# Nanobody substitutions against a putative Dictyostelium thioredoxin-5

The target was putative thioredoxin-5 from Dictyostelium: MYKEPKNESEYEAELKNAPVAVVYLTATWCGPCRAIAPVFTNISNAPENSKITFFKVDVDALKKLPVCESLQGVPTFIAYRNGEEQERFSGANKVALENMVKKLL

The starting nanobody, numbered sequentially along its chain, was: QVQLQESGGGLVQAGGSLRLSCTASGRGFSRYVMGWFRQAPGKEREFVATVSASGDTTDYADSVKGRFTISRDNAKNTVYLQMNSLKPEDTAVYYCAALYLDEETGFARIDYWGQGTQVTVSS

A model of the two together, with the target as the first chain:
Amino acid sequence: MYKEPKNESEYEAELKNAPVAVVYLTATWCGPCRAIAPVFTNISNAPENSKITFFKVDVDALKKLPVCESLQGVPTFIAYRNGEEQERFSGANKVALENMVKKLL
Amino acid sequence: QVQLQESGGGLVQAGGSLRLSCTASGRGFSRYVMGWFRQAPGKEREFVATVSASGDTTDYADSVKGRFTISRDNAKNTVYLQMNSLKPEDTAVYYCAALYLDEETGFARIDYWGQGTQVTVSS
Repeated sequence: MYKEPKNESEYEAELKNAPVAVVYLTATWCGPCRAIAPVFTNISNAPENSKITFFKVDVDALKKLPVCESLQGVPTFIAYRNGEEQERFSGANKVALENMVKKLL
Repeated sequence: QVQLQESGGGLVQAGGSLRLSCTASGRGFSRYVMGWFRQAPGKEREFVATVSASGDTTDYADSVKGRFTISRDNAKNTVYLQMNSLKPEDTAVYYCAALYLDEETGFARIDYWGQGTQVTVSS
């Protein structure tokens, strides 16, 4: 399962408390985001990934976050360990997302 | 590099209709996915509708499905939003936007925004 923080403060607090996280940055107007959303949801529900905290962030709803202000586009996926960014990629790339998740296990 | 100008806003009674237009100046209009967004007082800007570069594929927010129709005329560099069965909750500033879409990588962003046009629906 993934978390959908309601505001910037909630997101920042929850990310800080997550030892390992994957953040999915999305927008309602993004067609490619809709295409990869089922893949992200399935990965977030997989039992083997239960140690990873998954976040879904709407970049327009949380637009004041530094990560949202600096984005070049969506979808963007970012991997974190103890609040520190490990890697990111943009685009609806299932293989890249699966590999990112595997590296965090 | 692309400038977007909306027109057609105004005051209309509930149940009425209004047609918005957005004309692009500059090059490359026909390569963009075009969209309409709106921002009601005190609310965040929200998605309304998009139309693909070819005009063949459209998408709509649930709140406007069946009432609003987006279309485009690439020869005139213009995108339209036909708004029927208007409700007071449709009151907002409506913005036109040009969206860059890379279909091979599955990557999207908004490159240009219009200035906005006010739509007011009275009850």

All structures and effects described here come from comparing computed predictions of the complex, and none was measured.

## CDR3 near the target's P32 and Q72

Step 1 made L101→I in the binder, and predicted binding to the target was essentially unchanged. Leucine had rested against the target's P32, and isoleucine did the same. The two are equal in size and similarly hydrophobic, so the proline ring seemed indifferent to where the side chain branched. The starting design remained the parent.

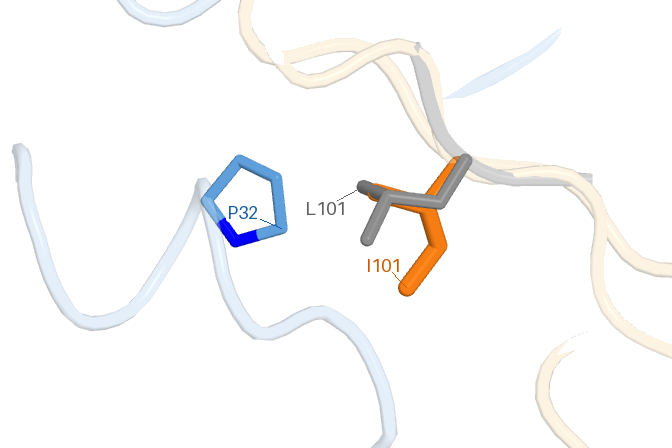
L101→I beside the target's P32, with the old side chain in gray, the new one in orange and target residues in blue. Throughout, dashed lines are the polar contacts of just the one model drawn; the text follows the consensus of the predictions, so the two can differ.

Step 2 made A108→F, whose predicted affinity trailed the parent's. Alanine had formed a backbone-to-backbone hydrogen bond with the target's V74. Phenylalanine kept it and added contacts with the target's W29, C30 and P32. Elsewhere, however, the binder's L101 lost touch with P32, and its G106 lost a backbone hydrogen bond to the target's A92. The rigid ring may have made room for itself at its neighbors' expense, and it was not kept.

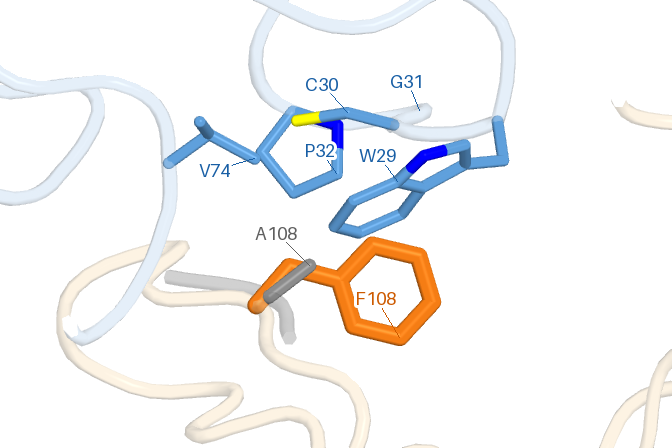
A108→F with the target's W29, C30, G31, P32 and V74.

With R109→N in step 3, recognition of the target was expected to deteriorate. Arginine had lain against the target's Q72, while asparagine met both Q72 and G73, so no lost contact explains the decline. A short, polar amide may simply cover this surface less well than a larger side chain. Arginine stayed.

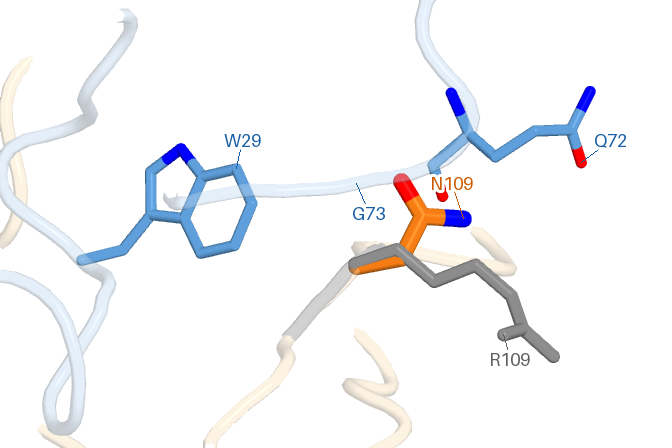
R109→N with the target's W29, Q72 and G73.

Step 4 tested G106→V, and judged against the parent, the variant's modelled hold on the target was looser. Valine preserved glycine's backbone hydrogen bond to the target's A92 and added side-chain contact with P32 and A92. Those contacts alone would suggest a gain. One possibility is that valine, which branches right beside the backbone, strained the loop at this position. The parent was retained.

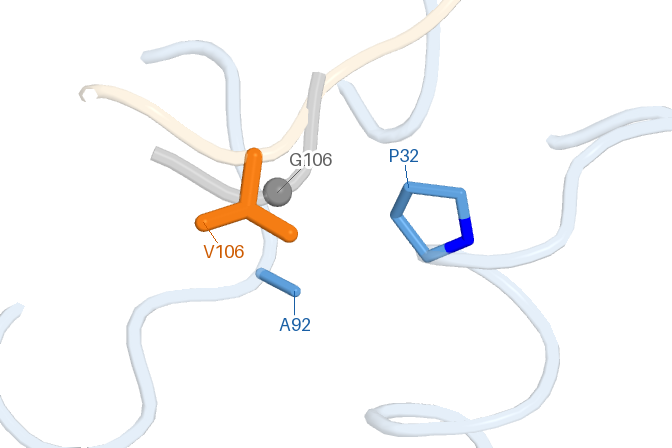
G106→V with the target's P32 and A92.

The R109→Y mutant of step 5 was predicted to bind about as avidly as the parent. Where arginine had leaned on the target's Q72, tyrosine only grazed W29, Q72 and G73. A positive charge therefore seemed dispensable here. Taken with the asparagine result, this hinted that side-chain size mattered more, although the light contacts leave that uncertain. Tyrosine was not adopted.

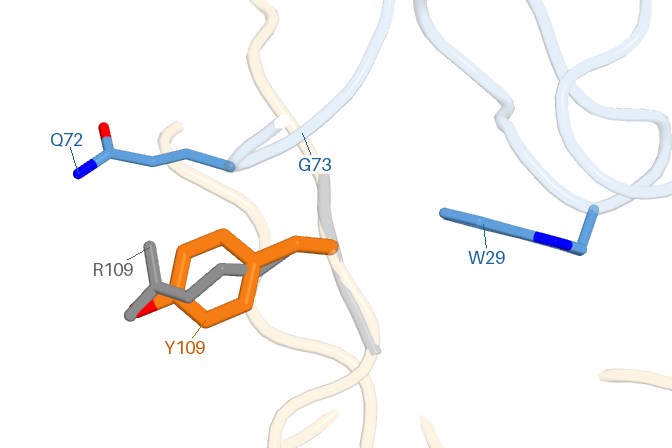
R109→Y with the target's W29, Q72 and G73.

## CDR2 and the target's R34

After D59→E in step 6, computed binding stayed about level. The binder's aspartate had formed a salt bridge with the target's R34. Glutamate, longer by a methylene group, maintained the bridge and also lay against the arginine. Either acid could apparently reach this flexible, positively charged partner, and the added contact brought no clear benefit. The parent kept D59.

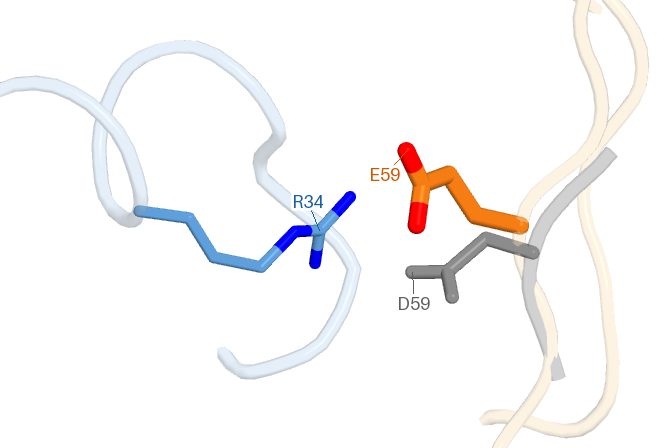
D59→E with the target's R34.

## CDR3 along the target's W29, V74 and A92

Step 7 made G106→R, and its predicted affinity roughly equalled the parent's. Arginine retained the backbone hydrogen bond to the target's A92 and brought its side chain against that residue. Since so large a residue was tolerated, lack of space was an unlikely explanation for the valine result. Arginine offered no advantage, though, and was set aside.

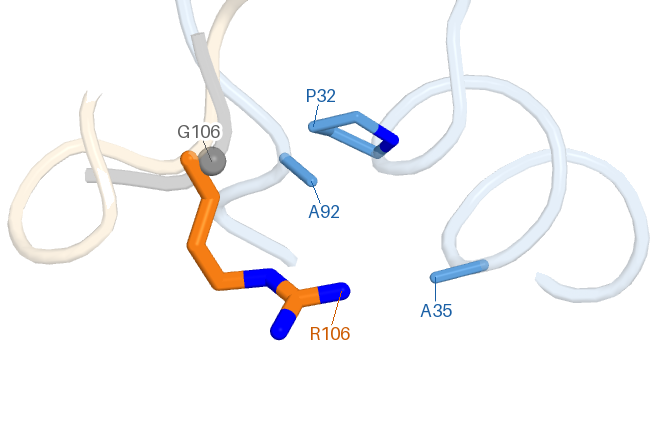
G106→R with the target's P32, A35 and A92.

With G106→L in step 8, recognition was expected to continue much as before. Leucine touched the target's P32 and A92 and kept the backbone bond to A92, just as valine had. The contacts thus cannot distinguish the two substitutions. Leucine branches one carbon farther from the backbone, which supports the inference that valine's trouble lay in its effect on the loop. Glycine remained in place.

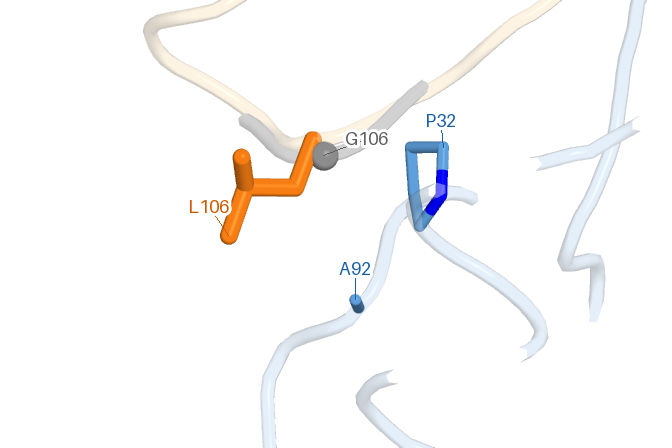
G106→L with the target's P32 and A92.

Step 9 tested I110→F, and the variant's modelled hold was far looser than the parent's. Isoleucine had sat against the target's W29, alongside the binder's L99 and its framework residues F37 and F47. With phenylalanine, the binder could not be placed reliably on the target, so there were no trustworthy new contacts to compare and the cause stayed unclear. The substitution was dropped.

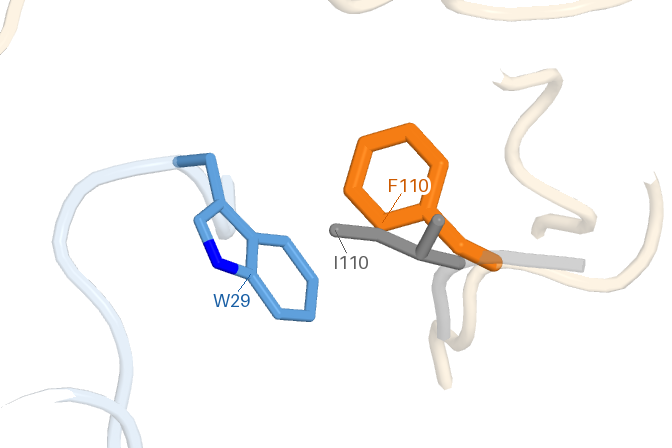
I110→F with the target's W29.

The F107→G mutant of step 10 was predicted to bind less avidly than the parent. Phenylalanine had covered the target's Q72, G73 and S90, whereas glycine merely brushed V74, P75 and G91. The binder's neighboring G106 also lost its backbone bond to the target's A92. Removing the side chain probably left this patch uncovered and made the loop more flexible. The parent stood.

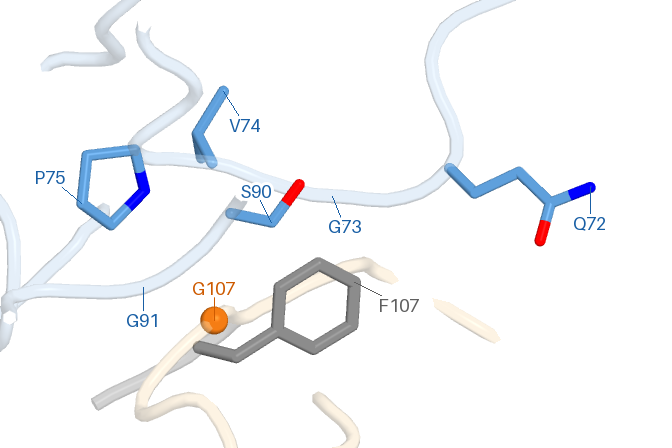
F107→G with the target's Q72, G73, V74, P75, S90 and G91.

After A108→P in step 11, computed binding fell sharply. Alanine had paired its backbone with the target's V74, but the proline variant gave no dependable bound structure. Proline lacks a backbone amide hydrogen and restricts the chain's geometry, and either property could have disrupted that pairing. Without a reliable structure, this remained a chemical inference. Proline was not carried forward.

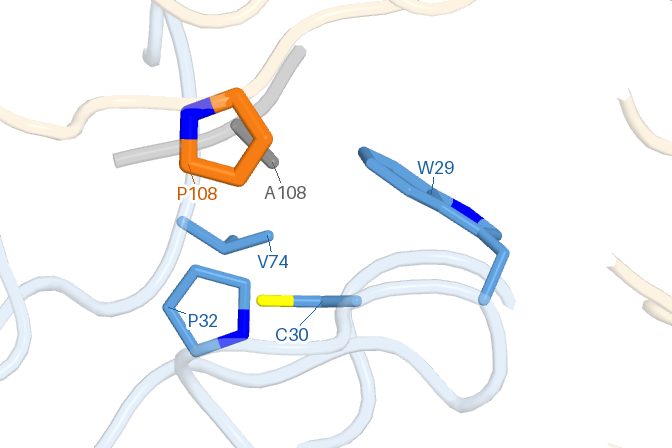
A108→P with the target's W29, C30, P32 and V74.

Step 12 made F107→V, whose predicted affinity exceeded the parent's. Valine kept phenylalanine's contacts with the target's G73 and S90 and gave up the one with Q72. Together with the glycine result, this suggested that the position benefited from a side chain but suited a compact one better than a ring. Valine also favors an extended backbone, which might have helped the adjacent binder residue pair with the target's V74. The V107 design became the parent.

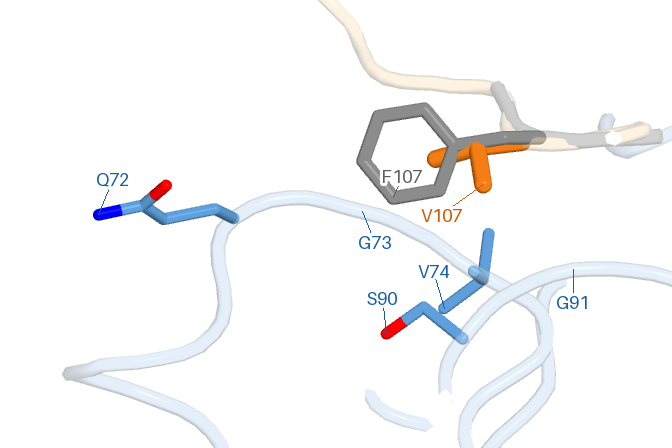
F107→V with the target's Q72, G73, V74, S90 and G91.

With I110→W in step 13, recognition was expected to remain about that of the new parent. Tryptophan met the target's W29 as isoleucine had, but the framework contacts shifted. The binder's F37 lost W29, and its F47 exchanged the target's T28 for D60. The binder's E44 gave up a salt bridge with the target's K63 and came near the like-charged E69, while the binder's E46 gained contact with K63.

Tryptophan is larger than phenylalanine, so bulk alone cannot explain step 9. The parents also differed at position 107, which limits the comparison. Isoleucine was retained.

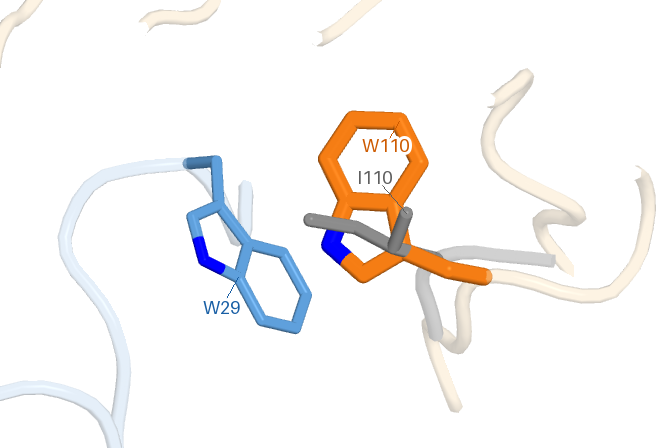
I110→W with the target's W29.

Step 14 tested A108→M, and judged against the parent, the variant's modelled hold was firmer. Methionine preserved the backbone bond to the target's V74 and reached W29 and C30, which alanine had not. The binder's G106 lost its bond to the target's A92, as it had with phenylalanine at 108, but this time L101 stayed on the target's P32. A flexible hydrophobic chain may have filled the space without displacing that neighbor, though phenylalanine had been tried only in the earlier parent. The design with F107→V + A108→M became the parent.

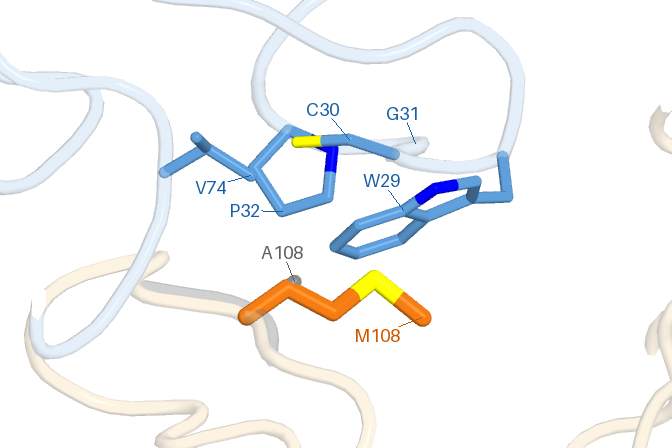
A108→M with the target's W29, C30, G31, P32 and V74.

## CDR3 beside the target's W29 and P32

The L99→G mutant of step 15 was predicted to bind less avidly than the parent. Leucine had pressed against the target's W29, and glycine made no persistent contact with the target at all. The likely cost was the loss of nonpolar cover for the tryptophan's broad ring, perhaps together with a floppier CDR3. Leucine stayed.

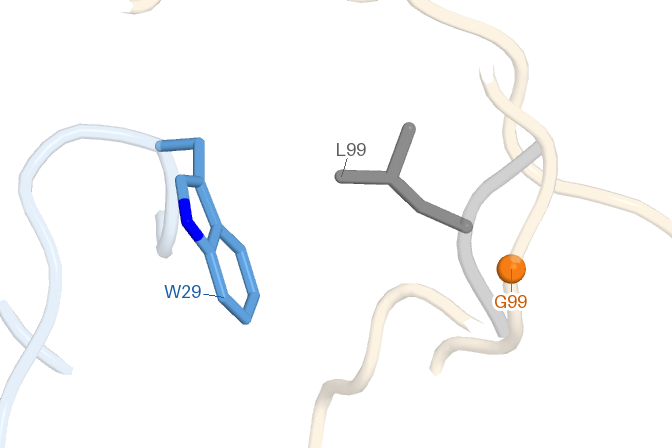
L99→G with the target's W29.

After G106→K in step 16, computed binding was essentially unchanged. In this parent, glycine only skimmed the target's P32, V74, P75, G91 and A92, while lysine settled against P32. Like arginine and leucine, lysine has no branch next to the backbone, and it too was accommodated without a clear gain. The parent was kept.

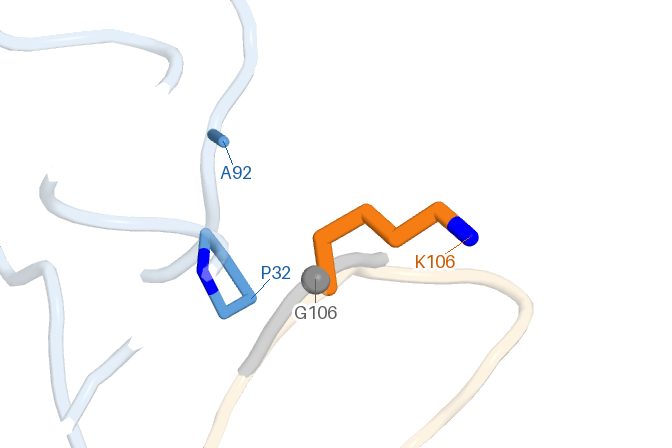
G106→K with the target's P32 and A92.

## The interface as a whole

The best design carried F107→V + A108→M. It was predicted to bind far better than the starting nanobody, and its interface was modelled with confidence.

Its sequence was: QVQLQESGGGLVQAGGSLRLSCTASGRGFSRYVMGWFRQAPGKEREFVATVSASGDTTDYADSVKGRFTISRDNAKNTVYLQMNSLKPEDTAVYYCAALYLDEETGVMRIDYWGQGTQVTVSS

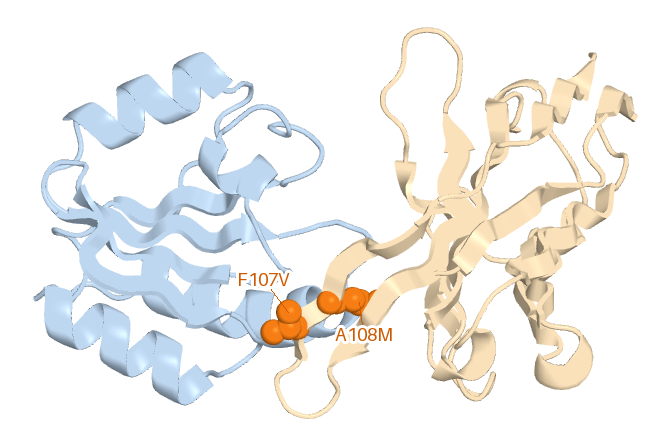
The whole final complex, with the target in pale blue, the binder in pale orange and the side chains that differ from the start as orange spheres.

The predictions favored a hydrophobic surround for the target's W29, supplied by the binder's F37, F47, L99, M108 and I110. Position 108 did best with flexible methionine, which reached the target's W29 and C30 while keeping the backbone bond to V74. Position 107 did best with compact valine against the target's G73 and S90. Each of these substitutions improved predicted binding when introduced on its own into the parent of the time.

Around that core, the predictions accepted leucine or isoleucine at 101 against the target's P32, either acid at 59 opposite R34, and arginine or tyrosine at 109 near Q72. Position 106 tolerated glycine, leucine, arginine or lysine. The binder's T105 backbone bond to the target's A92 and its E44 salt bridge to K63 also appeared in the final model, but neither position was varied.

The predictions disfavored glycine at 99 or 107, valine at 106, asparagine at 109 and phenylalanine at 108. They weighed most heavily against proline at 108 and phenylalanine at 110, although tryptophan was tolerated at 110 in a later parent. Extra contacts were not enough by themselves: the favored design covered the target's W29 and kept the CDR3 backbone paired with V74, using side chains that appeared to fit without crowding their neighbors.